User: The target is ribosome-binding factor A.

Target sequence: MNLLYSKQPTQRQLVIASSIQQVVSKAFVTQEIYHPNLEDTMMVFPFVKITADLKIATIYVDCLNKDKVKGVLEILKSLTVEIRKLIANKLKLKYTPEIRFVEDTITQKQSNLLRLIDNIS

Starting binder: EEEEEDEEELEEIKRLIEELIKENKDPFSAIYVLITYIIRVVHYGKGKKEEIIKALKAFQYLIIILRKQGDKEQASIVTRQFRKLVKYIRRQ

Here is the predicted structure of the unmutated complex.
């Protein structure tokens, strides 16, 4: 039902969303943000959407074991303050958006490694 | 015939990992790409066993490269992700 954007996003929206995605992804892979109940969880953040006024960022989450996604989302919600602080510090934003975590059900066609690499370049 | 295609695809994955590491002093891009690939393969891939084995080999290859380059911290990060994948496979 919901598309990622109802209107074409601005370049600033895209840059900030991409920056948030990179910061959050790296923080969990490197354990800069740590929670013991995520210790055995392999997860990714394939996409970040931000509102046109830059006040709300929605972070899409997928993980290796789909049965655990709801639990993972609850843990991520409990880490919201820590994650927002990290984003503010890494991106040097004057006003850091509020963050939300939702399950990624949209990016099904990104299974080919070559396509994934093309997207990074 | 399919085995030849799988081996050729694995070699392309290895070359792309090498390019990502060569272009970045921080190999996070290669780590993230592999994690994303594995999650997509597990969820949407056909013939999951063969694809998972390719992913395991790609992780091992990345660990070898990072150790050769002296990137011990990054090699440890990839090793931790590799262990998560192995643990998942054993539970299945």
């Amino acid at each position: 039902m919901n598309l990622l954007y109802s209107k074409q996003p601005t370049q600033r929206q895209l840059v900030i969303a991409s920056s948030i995605q990179q910061v959050v992804s790296k923080a969990f892979v490197t354990q800069e943000i740590y929670h013991p109940n995520l210790e055995d969880t392999m997860m990714v953040f394939p996409f970040v959407k931000i509102t046109a006024d830059l006040k709300i960022a929605t972070i899409y989450v997928d993980c290796l074991n789909k049965d655990k996604v709801k639990g993972v989302l609850e843990i991520l919600k409990s880490l919201t303050v820590e994650i927002r602080k990290l984003i503010a510090n890494k991106l040097k934003l004057k006003y850091t958006p509020e963050i939300r975590f939702v399950e990624d059900t949209i990016t099904q066609k990104q299974s080919n490694l070559l396509r994934l690499i093309d997207n990074i370049s | 015939e399919e085995e030849e295609e799988d081996e050729e695809e694995l070699e392309e994955i290895k070359r792309l990992i090498e390019e990502l590491i060569k272009e970045n002093k921080d190999p996070f891009s290669a780590i993230y790409v592999l994690i994303t690939y594995i999650i997509r393969v597990v969820h949407y891939g056909k013939g999951k066993k063969e694809e998972i084995i390719k992913a395991l080999k790609a992780f091992q290859y990345l660990i070898i490269i990072l150790r050769k380059q002296g990137d011990k911290e990054q090699a440890s990060i990839v090793t931790r992700q590799f262990r998560k994948l192995v643990k998942y496979i054993r539970r299945q």

Expert: All structures and outcomes here come from computed predictions rather than measurements.

User: Is I35K+Q81G predicted to make the binder weaker?

Expert: Yes, far weaker, with no reliable pose. The binder's Ile35 rests on target Met42 and Val44, while its Gln81 only grazes Val29 and Met42. Lysine may bury a charge in this greasy patch and glycine may loosen the fourth helix, but their effects cannot be separated.

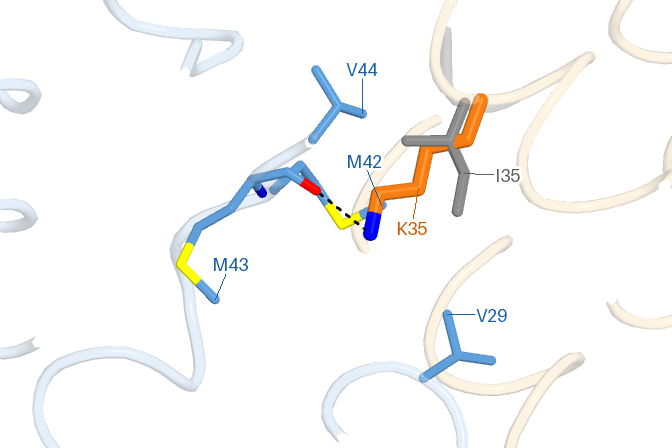
I35K beside target Val29, Met42, Met43 and Val44, with the old side chain gray, the new one orange and the target blue. Dashes in these pictures mark polar contacts in a single prediction; the text goes by what most predictions agree on, which may be fewer bonds.

User: Does L16V+F28L lower the predicted binding?

Expert: No, it stays about equal, so neither replacement is kept. Binder Val16 reaches target Ile117 as leucine does. At binder position 28, leucine keeps target Lys26 and trades Ser25 and Val29 for Thr30, suggesting that an aromatic ring is optional.

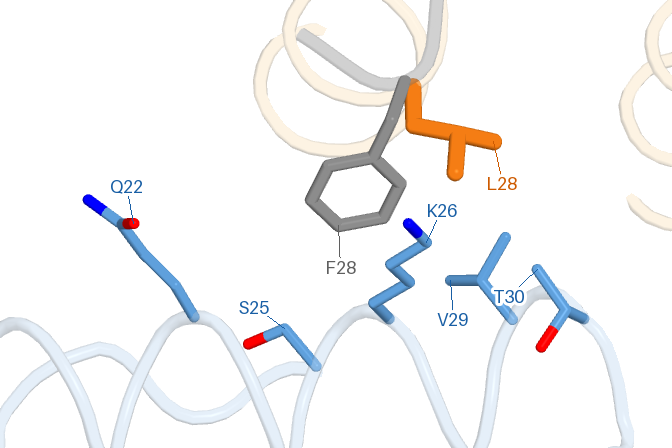
F28L near target Ser25, Lys26, Val29 and Thr30.

User: Does F28K+I39L weaken or strengthen the modelled grip?

Expert: It weakens it greatly, leaving no trustworthy pose. Binder Ile39 nestles against the target's Met42 to Val44 and Asp62 to Leu64, where leucine's different branching might fit poorly. Alternatively, binder Lys28 could be repelled by target Lys26.

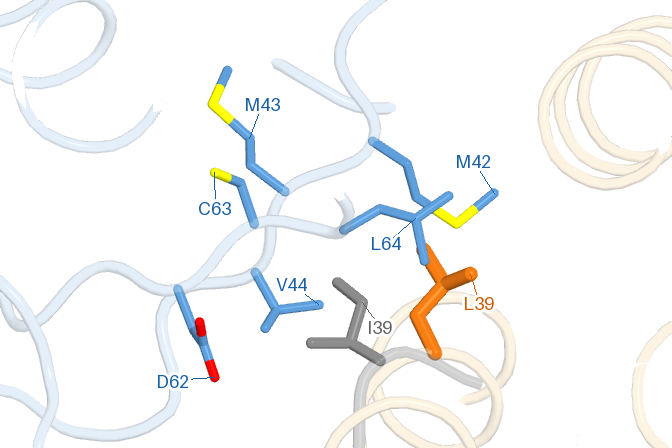
I39L overlaid on the earlier pose, among target Met42 to Val44 and Asp62 to Leu64.

User: Claim: E12F+L16V is predicted to beat the best design so far. Agree or disagree?

Expert: Disagree; it is about equal. Binder Glu12 has no steady partner, whereas phenylalanine lies against target Leu114 and Ile117. The binder's Val16 keeps Ile117, but its Val33 loses it, perhaps offsetting the gain. The starting design stays.

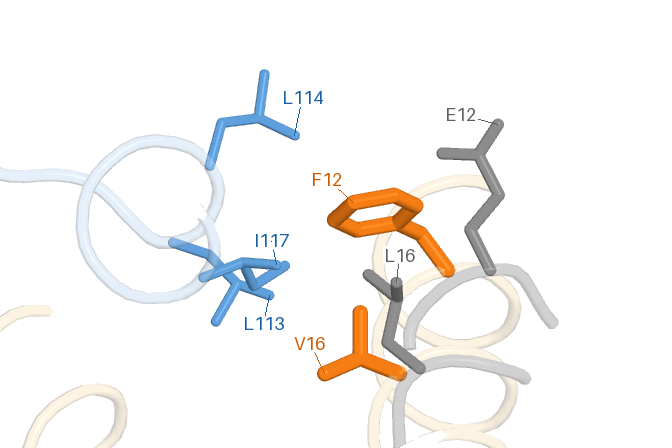
E12F+L16V beside target Leu113, Leu114 and Ile117.

User: Would Y32N+V33I be expected to give a weaker binder?

Expert: No, it is predicted to be stronger and becomes the best design so far. Binder Asn32 gives up tyrosine's packing on target Ser25 and Val44 but keeps the hydrogen bond to the Phe45 backbone. Binder Ile33 exchanges target Leu113 for Leu116 while holding Ile117 and Ile120. The larger hydrophobic side chain may suit that helix, though neither replacement can be credited alone.

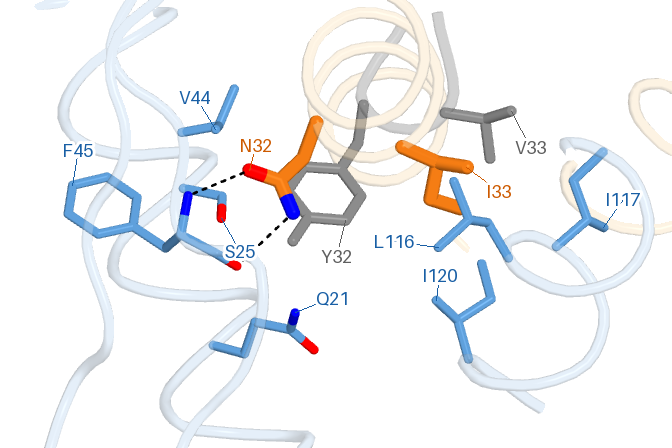
Y32N+V33I near target Ser25, Val44, Phe45, Leu116, Ile117 and Ile120.

User: Does Y37A+L62A make the modelled binding less effective?

Expert: No, more effective in the prediction, and both replacements carry forward. Binder Tyr37 lies against target Ser111, Asn112, Leu113 and Leu116; alanine touches Leu116 and Ile117. The pose shifts, with binder Glu9 bonding to target Asn112 and binder Thr36 reaching Ile120, while binder Asn32 loses its backbone bond. Removing the ring may let the helices settle together. Binder position 62 has no steady target contact either way, but could contribute indirectly.

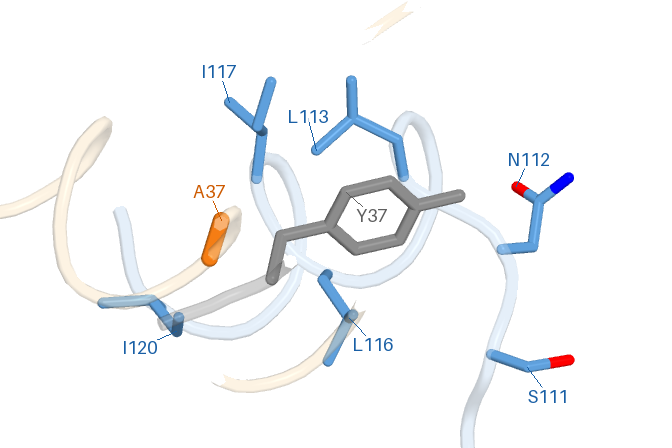
Y37A beside target Ser111, Asn112, Leu113, Leu116 and Ile117.

User: Does K84I loosen or tighten the predicted grip?

Expert: It tightens it, giving a new best design so far. Binder Ile84 retains lysine's packing on target Asp40, Thr41 and Met42, but loses the hydrogen bond to the Thr41 backbone. Elsewhere, binder Leu20 gains target Ser121 and binder His43 gains Leu64. Despite the nearby aspartate, nonpolar packing seems more valuable here than a positive charge.

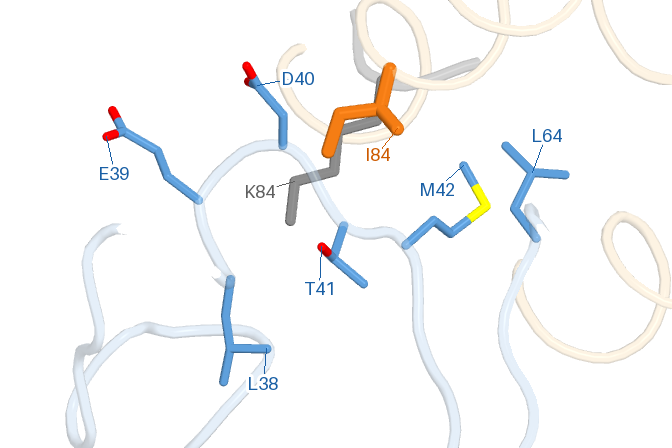
K84I against target Asp40, Thr41 and Met42.

User: Claim: I33L+G45Y improves predicted binding. Agree or disagree?

Expert: Disagree; it is predicted to bind worse. Binder Tyr45 packs against target Ser111 and Asn112 and bonds to their backbone, where glycine hardly makes contact. However, binder Leu33 loses target Ser121, and the binder's Thr36 and Ala37 lose Ile120 and Ile117 respectively. The new loop contacts apparently fail to compensate for looser helix packing.

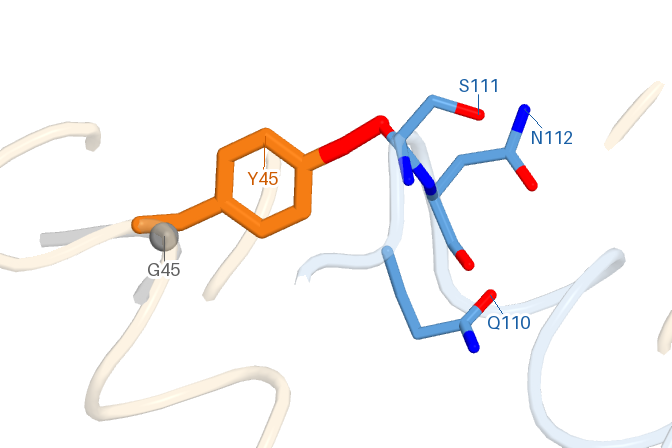
G45Y near target Gln110, Ser111 and Asn112.

User: Is R40H+Y44N predicted to be a weaker binder?

Expert: Yes, much weaker. Binder Arg40 forms a salt bridge with target Asp104 and leans on Gln108 and Leu116. Histidine touches Thr107 and Leu116 but lacks the bridge. Binder Asn44 adds backbone bonds to target Gln108 and Gln110 beyond tyrosine's contact with Ser111. The lost charge pair is a plausible cause, although both positions change.

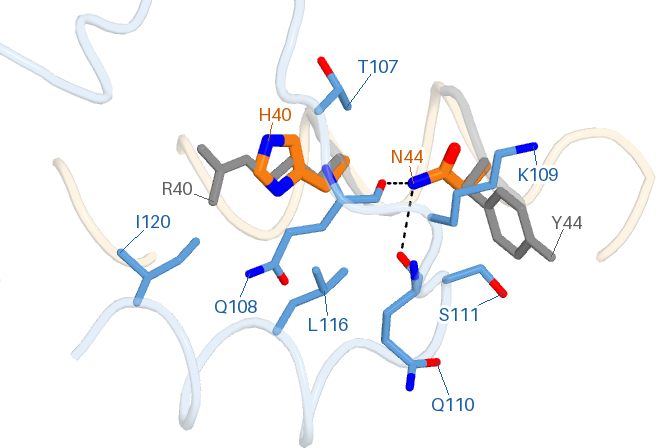
R40H+Y44N beside target Thr107 to Ser111 and Leu116.

User: Does I33L+R40M reduce the modelled binding?

Expert: Yes, sharply. Binder Met40 reaches target Thr107 and Leu116 but cannot pair with Asp104. Binder Leu33 again keeps only Ile120, and neighbouring helix contacts fall away. The drop exceeds that of I33L+G45Y, which suggests that arginine's charge and reach matter.

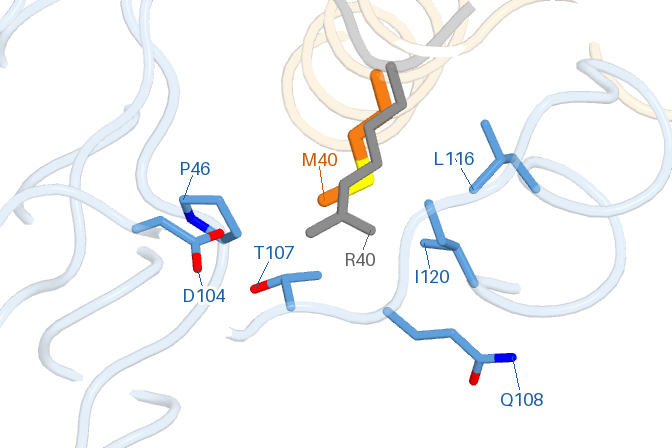
R40M near target Asp104, Thr107, Gln108 and Leu116.

User: Does I35M weaken or strengthen the predicted grip?

Expert: Neither; it is essentially unchanged, and isoleucine stays. Binder Met35 keeps target Val44 and swaps Met42 for Val29. This patch appears to accept different hydrophobic shapes.

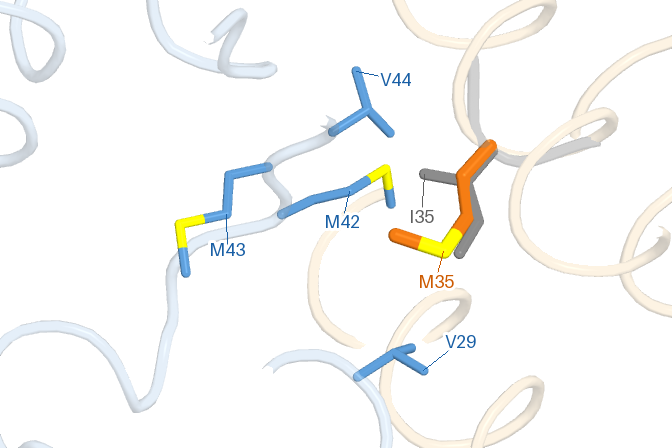
I35M among target Val29, Met42, Met43 and Val44.

User: Claim: the I33L+Y44G mutant is predicted to bind better. Agree or disagree?

Expert: Disagree; it is modelled as worse. Binder Gly44 merely brushes target Lys109 to Ser111, losing tyrosine's packing on Ser111. With Leu33, the binder again loses Ser121, and its Thr36 and Ala37 slip off the target helix. That recurring pattern casts suspicion on I33L, though it never appears alone.

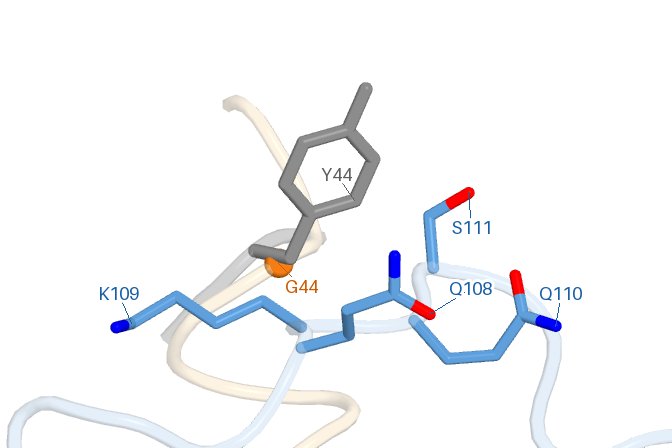
Y44G beside target Gln108 to Ser111.

User: Would I39V+L85F be expected to weaken binding?

Expert: No, it is predicted to be equivalent and is not adopted. Binder Val39 keeps most of isoleucine's partners, trading target Met43 for Asp62, while binder Phe85 rests on Leu64 as leucine does. Valine shares isoleucine's branching close to the backbone, which may preserve the fit.

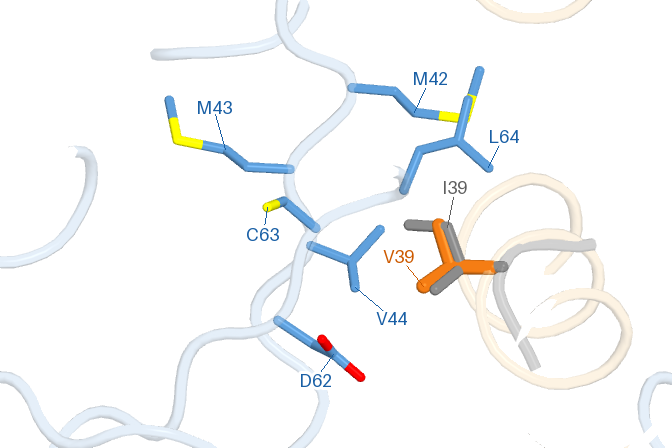
I39V among target Met42 to Val44 and Asp62 to Leu64.

User: Does Y44E make the binder less effective in the prediction?

Expert: Yes, it is computed to bind less well. Binder Glu44 still touches target Ser111 and even bonds to its backbone, but binder Arg40 loses target Gln108 and binder Leu20 loses Ser121. Tyrosine's ring may support the surrounding fit in a way that an extra hydrogen bond cannot.

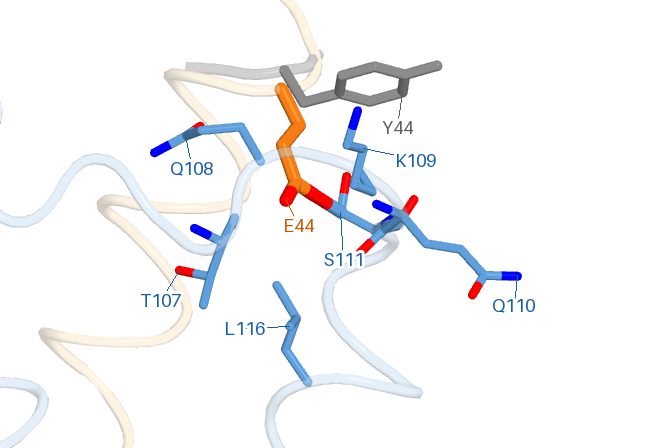
Y44E near target Gln108, Gln110 and Ser111.

User: Does E12V+I38Q loosen or tighten the modelled grip?

Expert: It loosens it drastically, and no dependable pose emerges. Binder Glu12 lies against target Leu114, and binder Ile38 only skims Leu113. Such modest contacts do not explain the result, though a polar glutamine might disturb the binder's own core.

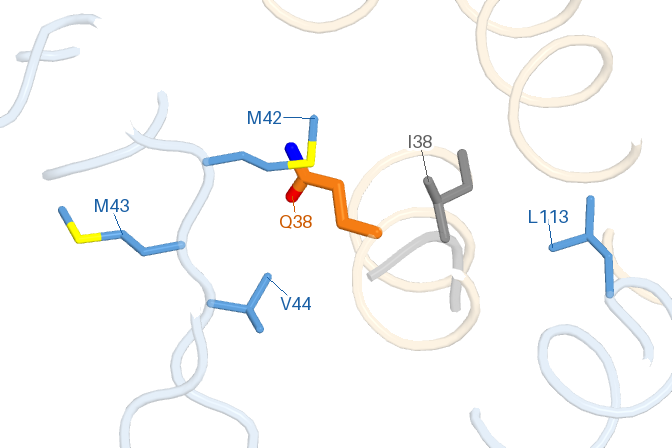
I38Q overlaid on the earlier pose, near target Met42, Met43, Val44 and Leu113.

User: Claim: H43M+R80N has better predicted binding than the best design so far. Agree or disagree?

Expert: Disagree; it is predicted to be far worse. Binder Met43 packs on target Asp62 to Leu64 but loses histidine's bond to the Cys63 backbone and its contact with Lys66. Binder Asn80 has no steady partner, whereas arginine bonds to the target's Val29 backbone and touches Gln31. Either lost anchor could be responsible.

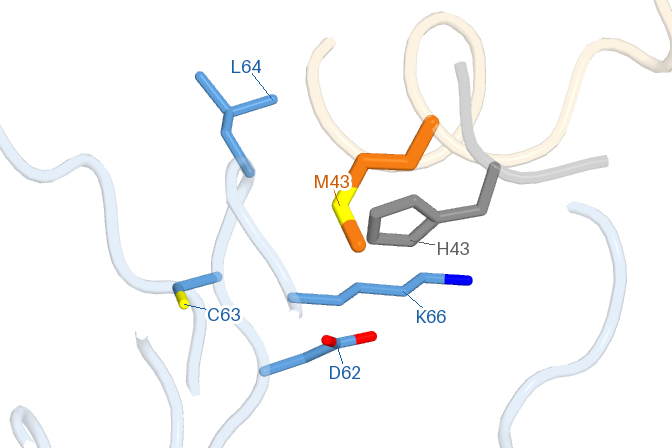
H43M beside target Asp62, Cys63, Leu64 and Lys66.

User: Which design is best overall?

Expert: The one carrying Y32N+V33I+Y37A+L62A+K84I, which has a confidently modelled interface and is predicted to bind far better than the start.

Final binder: EEEEEDEEELEEIKRLIEELIKENKDPFSAINILITAIIRVVHYGKGKKEEIIKALKAFQYAIIILRKQGDKEQASIVTRQFRILVKYIRRQ

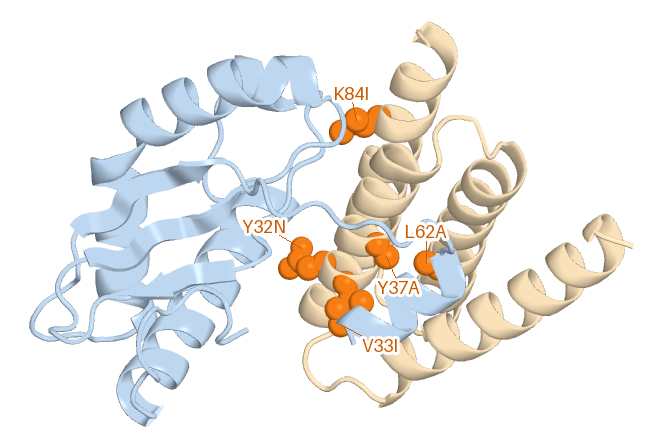
The whole final complex, with the target pale blue, the binder pale orange and side chains differing from the start as orange spheres.

User: What does this target want from a binder?

Expert: The predictions favor hydrophobic packing on two surfaces. The target's patch around Met42, Val44 and Leu64 takes isoleucine or methionine at binder position 35, isoleucine or valine at 39, and isoleucine over lysine at 84. Its helix from Leu113 to Ile120 appears to suit isoleucine at binder position 33 and a small side chain at 37, although both arrive in paired replacements.

Around these surfaces, the predictions favor keeping the binder's Arg40 paired with target Asp104, its His43 and Arg80 bonded to the target backbone, and its Tyr44 against target Ser111. Binder positions 16, 28 and 85 seem to tolerate other hydrophobic residues.

They disfavor glutamate at binder position 44 and, less certainly because the evidence comes from pairs, leucine at 33 or 39, lysine at 28 or 35, and glutamine at 38. Extra hydrogen bonds to the target loop around Ser111 bring no predicted gain in mutants that give up helix packing or the salt bridge.